# Side-chain requirements of a minibinder against a bacterial Uma2 family endonuclease

Target sequence: MEIKKSSLASQKSKRNYTYRDYLDLPDDRNRYEILEGELIMGPAPITIHQRISRKIEIQLAYFVEKHNLGEIFDAPFDVIFGETNVIQPDLLFISNENKKILTEKNIQGAPDLIIEILSPATAYYDLIEKKEIYEKFGVQEYWIVDPKRQWIEIYTLTDRKYQLFQRQEIKGKIHSKILAGFELSLENIFK

Starting binder sequence: SGLDAIARQYDPQTVEHFLRRLEEYRRGEGSTSYEALRQVYEGADPDATDAEFQELIAEVARQ

Structure prediction before any mutation:
Amino acid sequence: MEIKKSSLASQKSKRNYTYRDYLDLPDDRNRYEILEGELIMGPAPITIHQRISRKIEIQLAYFVEKHNLGEIFDAPFDVIFGETNVIQPDLLFISNENKKILTEKNIQGAPDLIIEILSPATAYYDLIEKKEIYEKFGVQEYWIVDPKRQWIEIYTLTDRKYQLFQRQEIKGKIHSKILAGFELSLENIFK
Amino acid sequence: SGLDAIARQYDPQTVEHFLRRLEEYRRGEGSTSYEALRQVYEGADPDATDAEFQELIAEVARQ
Repeated sequence: MEIKKSSLASQKSKRNYTYRDYLDLPDDRNRYEILEGELIMGPAPITIHQRISRKIEIQLAYFVEKHNLGEIFDAPFDVIFGETNVIQPDLLFISNENKKILTEKNIQGAPDLIIEILSPATAYYDLIEKKEIYEKFGVQEYWIVDPKRQWIEIYTLTDRKYQLFQRQEIKGKIHSKILAGFELSLENIFK
Repeated sequence: SGLDAIARQYDPQTVEHFLRRLEEYRRGEGSTSYEALRQVYEGADPDATDAEFQELIAEVARQ
């Protein structure tokens, strides 16, 4: 009886994290996320990740501001999809029509567009678990950016399922489905 | 070995999740696509052929 109770408690601690537990995490300068109740601690981004993020953000923010389409944010910034899903995307866009999710302290709901830039140690989460979460909660457009292999994939929702909208490598140009007219040259991003 | 490459690349928590996804895929279960699983493996072994990845999937099912 006691042995079973101890084993159950150990399993619970792995997968029962909530937003309330997130708020009690130590201020130890580590970056924490909760994915389907599981606590994940991410590594600090390396130089190439920072450069690519900045290059994408500059072009994206300029376009969004020029056309008055909404707001761009970058990490660290909490996106609360639900009690068991608290994530900090590398870049995100919130349209004017979706402003209600933006609160004084955080984002409570699904941004219209999310961009994740792969790091070697955490690529599994961006390629599989976060993709599933973003699909589940209705993120309309999801970009996965691989700095090492120099590709960008864009997924968009159709009938509540992600479909590959575009994949470009090395020298290609990508277009956003929801930001009509936005164009990005991979050569400029990965140089 | 493909298992060694994954263990060198990813932490134990990630390895546990990835191996579970591979096993589910092998059984025709779950919703994870072959392409997503291959992309994760390419992070650990960028030179892997499709045949080598198929061998990994078979190896996990035997574990």

The 63-residue helical binder lies against the endonuclease helix that carries Y124, L127 and I128. Binder helix 2 surrounds target Y124 with T14, H17, F18 and R21, while helix 3 contributes Q39 and V40. Bordering this largely hydrophobic patch are the target's acidic E38, E129, E132 and E153 and its loop residues P120 and A121.

All structures and binding outcomes here come from computation, and none has been measured. Each design is made from the running best, initially the starting binder, and compared with it.

## Helix 2 and the following loop

Design 1, E16K/F18M/R21E/G43A, is predicted to destabilize the complex strongly. Binder R21 hydrogen-bonds to target Y124 and forms salt bridges with target E129 and E132; glutamate gives these up and puts a negative charge beside E132. Binder M18 only grazes target Y124, A43 meets target P120, and position 16 stays out of contact. The binder also shifts. Charge reversal is a plausible cause, though it is not tested alone.

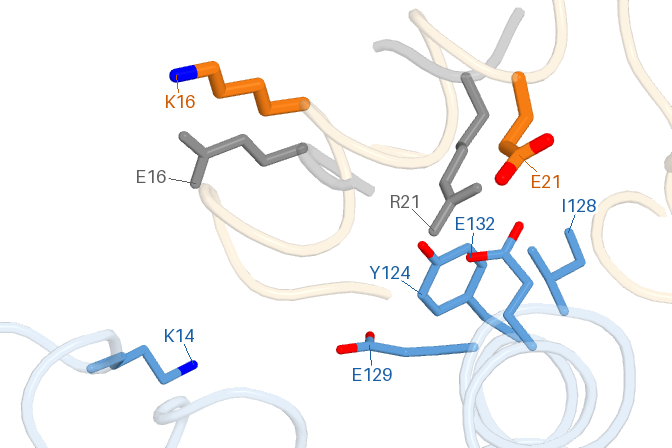
R21E and E16K with target K14, Y124, E129 and E132, showing old side chains in gray, new ones in orange and target residues in blue. These views use one predicted model apiece and draw its polar contacts as dashes; some don't hold up in repeat predictions, and the text doesn't count them.

Design 2 carries only F18H, which is predicted to destabilize the complex severely. The phenylalanine rests against target Y124, whereas the histidine variant cannot be placed reliably. An aromatic ring apparently does not suffice here if it is smaller and more polar.

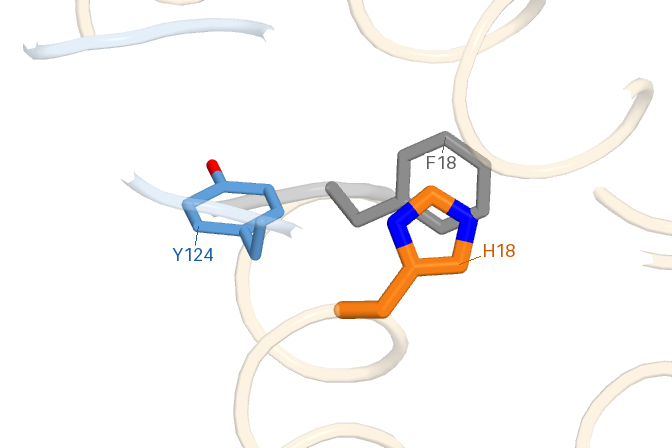
F18H beside target Y124.

For design 3, R20H/T32F, the prediction is a large destabilization. Histidine removes a positive charge near target R15, and phenylalanine extends position 32's packing from target I128 to E132. However, the binder moves, losing the hydrogen bonds from its Q9 to the target P120 backbone and from its R21 to target Y124. The bulky ring may force this movement, but R20H could share the blame.

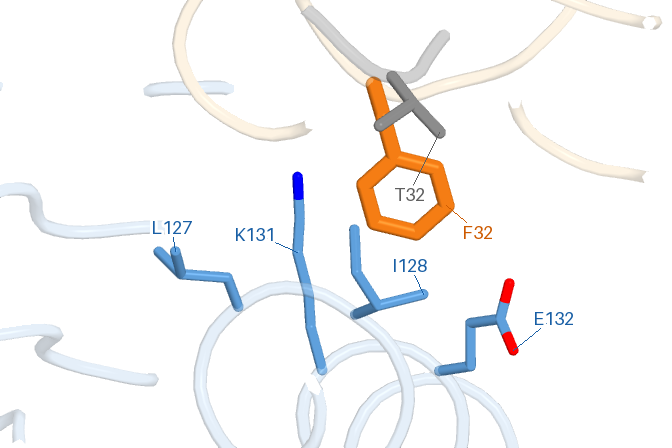
T32F near target I128 and E132, with the old binder superposed on the new pose.

R21W, in design 4, is predicted to destabilize the complex greatly, and no dependable binding arrangement emerges. Tryptophan offers ample packing surface but cannot reproduce arginine's salt bridges to target E129 and E132, suggesting that charge and flexible reach matter here.

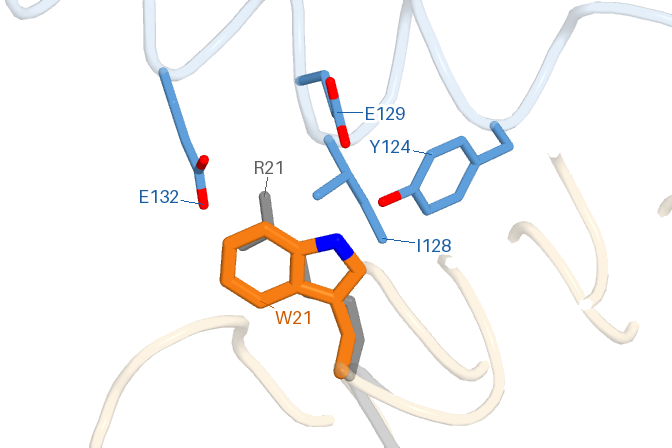
R21W overlaid on the earlier pose, with target Y124, I128, E129 and E132.

Design 5, T32A/E55Q, is predicted to stabilize the complex and becomes the running best. Alanine keeps threonine's contact with target I128, and the neighboring binder S31 gains a hydrogen bond to target E132. A smaller side chain may let the loop settle more favorably. Binder position 55, on helix 4, has no lasting target contact, but its lost charge could also contribute.

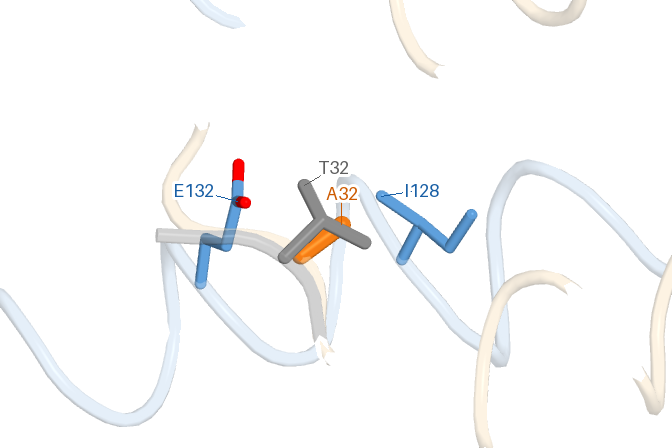
T32A with target I128 and E132.

## Helix 3 and the edge of the hydrophobic patch

Design 6 adds A36D, which is predicted to stabilize the complex and is carried forward with T32A/E55Q. Alanine only brushes target L127 and I128, whereas aspartate lies against target K131 and forms a salt bridge with it. Binder Q39 also gains a hydrogen bond to target R149. The benefit probably comes from giving an underused position a charge complementary to its neighbor.

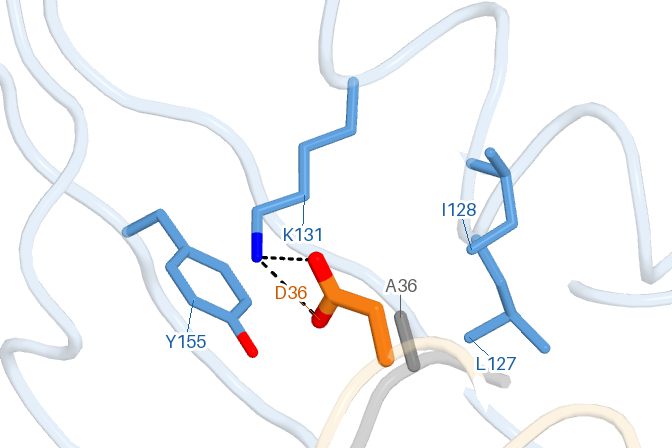
A36D among target L127, I128, K131 and Y155.

With G43A/I57L, design 7 is predicted to destabilize the complex. Binder position 43 remains marginal, skimming target A123 and R149 instead of K148 and R149, and position 57 stays off the interface. Elsewhere, binder Y10 loses its hold on target Y124, and binder T14 its hydrogen bond to target Y125. The local contacts do not explain these distant losses.

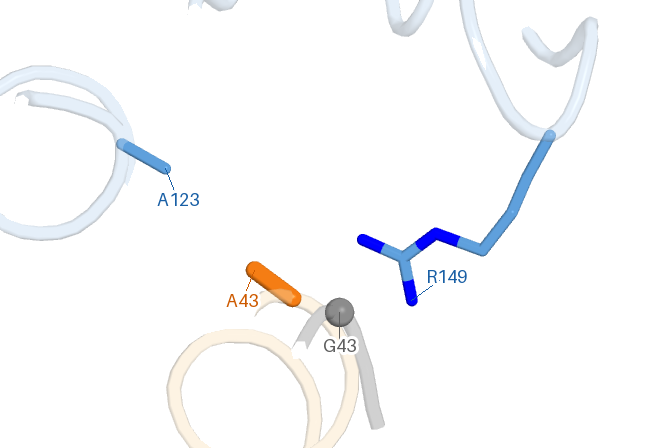
G43A near target A123 and R149.

Design 8 introduces L37K, and a sharp destabilization is predicted. The leucine makes only glancing contact with target I128, yet the lysine variant has no reliable placement. Leucine may support the binder's own fold, a role poorly suited to a charged side chain.

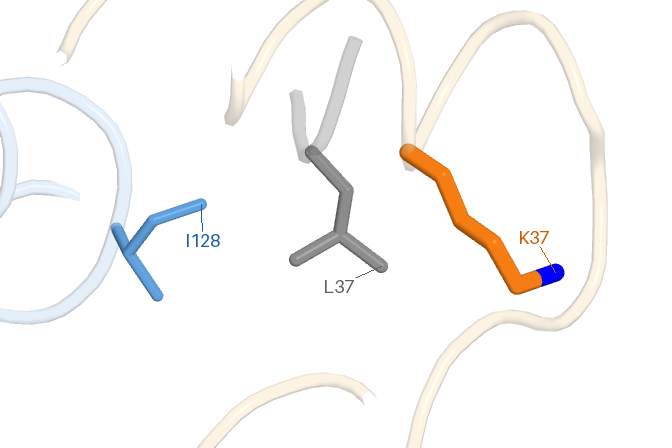
L37K overlaid on the earlier pose, beside target I128.

Q39K, in design 9, is predicted to leave the stability of the complex about unchanged and is not retained. Glutamine hydrogen-bonds to target R149 and E153. Lysine keeps the packing against target L127 and adds contact with W151, a salt bridge to E153 and a hydrogen bond to Y155. These gains seem to be offset: lysine approaches the positive target R167, and binder R21 and E42 lose their salt bridges to target E129 and R149, respectively.

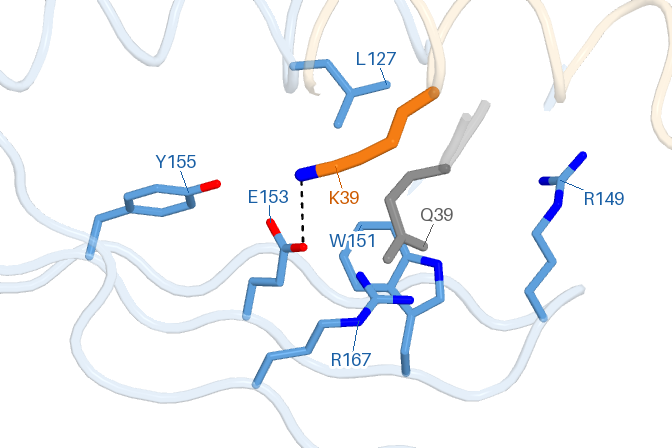
Q39K with target W151, E153, Y155 and R167.

## Both helices around target Y124 and I128

Design 10 combines R21E/A32I/L37A/Q39I and is predicted to destabilize the complex. Binder E21 faces the like-charged target E132, and binder I39 trades hydrogen bonds for packing against target R149 and W151. Binder I32 still meets target I128, while A37 loses touch with it. The binder shifts and finds new backbone partners at target A121 and A123, so no single mutation can be held responsible.

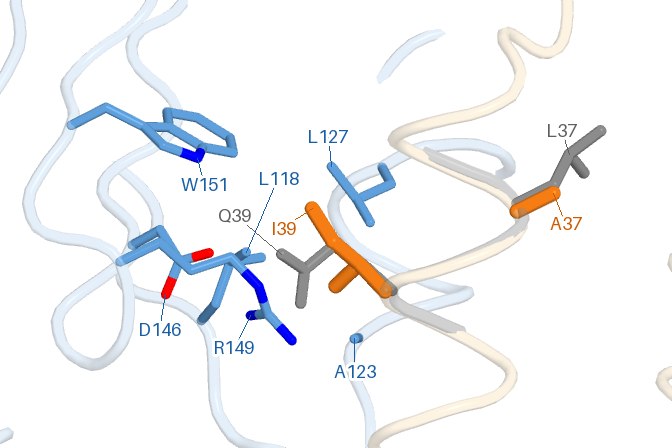
Q39I and L37A with target L127, R149 and W151, the old binder superposed on the new pose.

In design 11, Y10T/T14S/F18L/E42Q is predicted to destabilize the complex markedly. The smaller side chains at binder positions 10, 14 and 18 retain only faint contact with the target stretch from P120 to Y125, and binder Q42 loses glutamate's salt bridge to target R149. The binder repositions. Thinner packing around target Y124 is a likely contributor.

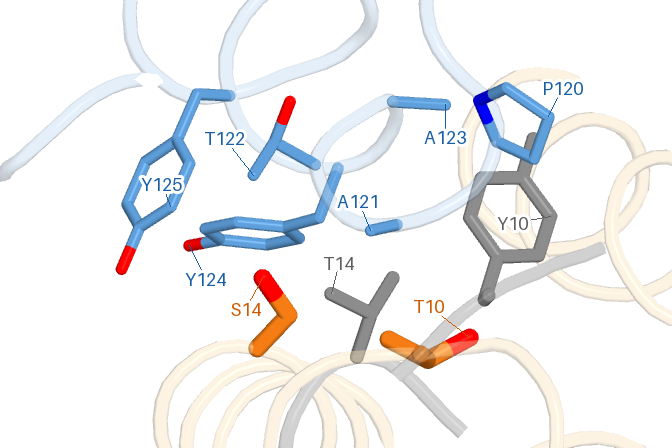
Y10T and T14S along target residues P120 to Y125.

Design 12 makes the single mutation L37V, and the predicted destabilization is large. Both side chains merely graze target I128, and binder D36 even gains packing there, so the interface contacts do not account for the result. Shorter, β-branched valine may suit helix 3 or the binder's core less well.

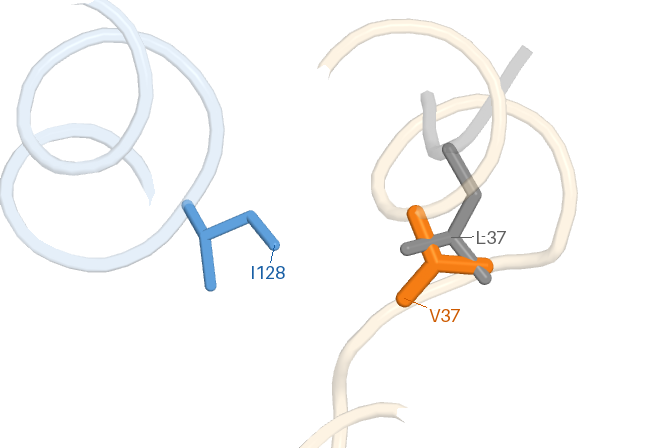
L37V next to target I128.

Design 13, R21Y/L37T, is predicted to destabilize the complex heavily and yields no trustworthy pose. Tyrosine removes the charge that pairs with target E129 and E132, while threonine puts a small polar group in place of leucine. Either could suffice, since single mutations at both positions have fared poorly.

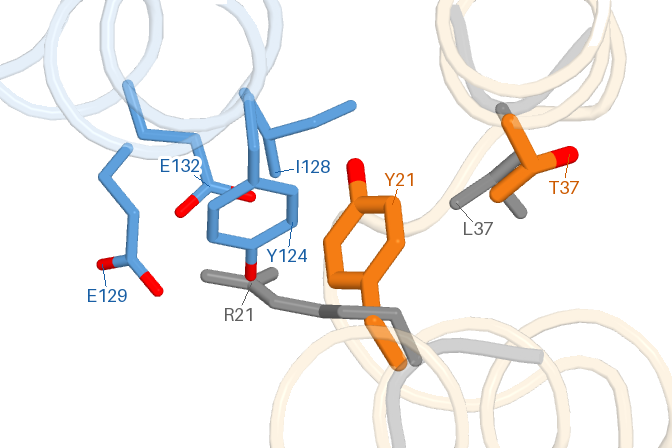
R21Y and L37T overlaid on the earlier pose, with target Y124, I128, E129 and E132.

## Target E38, E153 and the surface between them

Design 14, Y10F/Q13R/L19I/Q39K, is predicted to stabilize the complex, and all four mutations enter the running best. Where binder Q13 hydrogen-bonds to target E38, arginine forms a salt bridge, also reaching target S13 and the backbone of target L39. Binder K39 again engages target W151, E153 and Y155, now without the close approach to R167. Binder F10 keeps its packing on target A121 and Y124 but loses tyrosine's hydrogen bond, and I19 makes no lasting contact. Since Q39K alone is neutral, Q13R is an attractive explanation, although its effect is not isolated.

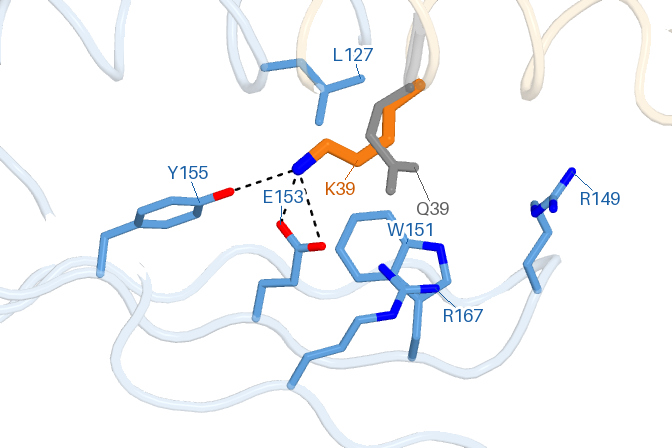
Q39K among target L127, W151, E153 and Y155.

T14F, in design 15, is predicted to destabilize the complex strongly. Phenylalanine still touches target Y124 but cannot make threonine's hydrogen bond to target Y125. Binder F10 loses its packing on target A121 and Y124, and binder Q9 its bond to the target P120 backbone. The larger ring probably crowds an already filled corner.

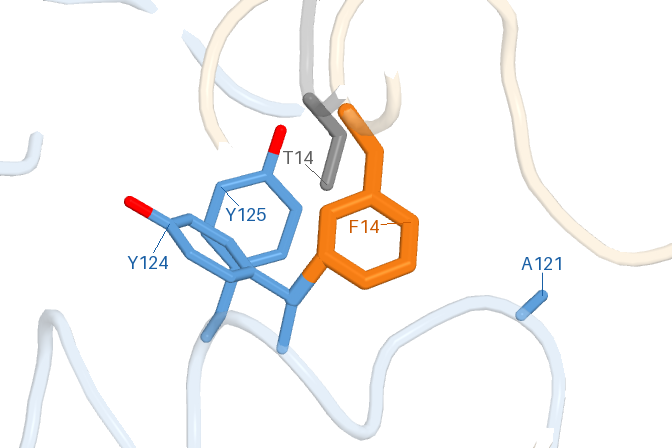
T14F with target A121, Y124 and Y125.

Design 16 carries R13Q/S31D/A32S/D36I, for which a severe destabilization is predicted. Binder positions 13 and 36 lose their salt bridges to target E38 and K131, position 31 its hydrogen bond to target E132, and position 32 its packing on target I128. Binder I36 gains hydrophobic contact with target L127 and I128, apparently too little to repay the combined losses.

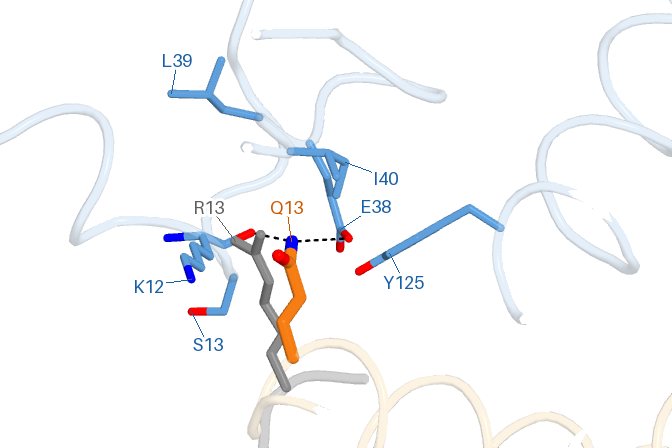
R13Q near target S13, E38 and L39.

Design 17, H17N/F18V/R21Y/E42Q, is predicted to destabilize the complex greatly. Many contacts survive: binder N17 hydrogen-bonds to target E38, V18 meets target Y124, and Y21 lies against target Y124 and I128. However, hydrogen bonds replace the salt bridges to target E132 and R149, position 17 packs less broadly, and binder K39 loses its bond to target Y155. Neutral or smaller substitutes seem collectively inadequate.

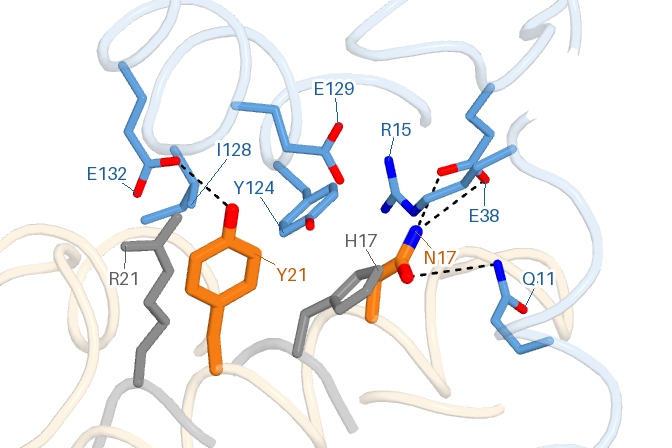
R21Y and H17N with target E38, Y124, I128 and E132.

## The interface as a whole

The overall best is design 14, which carries Y10F/Q13R/L19I/T32A/A36D/Q39K/E55Q. Its interface is modelled with confidence, and its complex is predicted to be far more stable than the starting one.

Its sequence: SGLDAIARQFDPRTVEHFIRRLEEYRRGEGSASYEDLRKVYEGADPDATDAEFQQLIAEVARQ

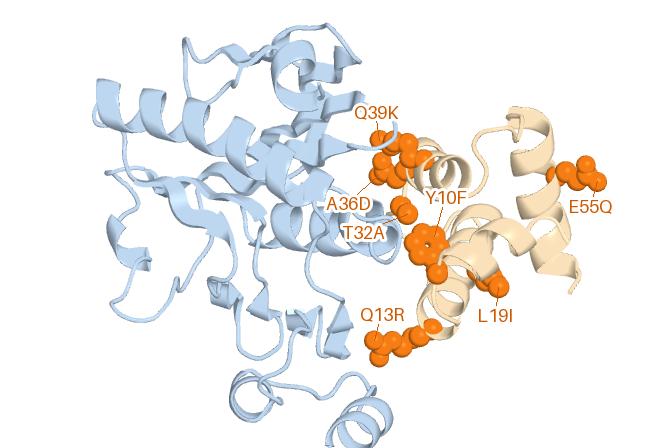
The final complex, with the target in pale blue, the binder in pale orange and side chains that differ from the start as orange spheres.

The predictions favor a binder that covers target Y124, L127 and I128 with closely fitted side chains. On the binder, this means aromatic rings at 10 and 18, histidine at 17, valine at 40 and a small hydrogen-bonding threonine at 14. Alanine is the best-supported choice at 32, although it is never tested alone.

Around this center, they favor complementary charges: binder R13 opposite target E38, R21 opposite E132, D36 opposite K131, K39 opposite E153 and E42 opposite R149. Single mutations support R21 and D36 most directly; the evidence for R13 and E42 comes from combinations, and K39 alone brings no predicted gain.

The changes to avoid in the binder are an acidic or aromatic residue at 21, a polar ring or smaller side chain at 18, and a bulky ring at 14 or, less certainly, 32. Leucine is best kept at 37, where even valine is predicted to be costly despite the position's scant contact with the target.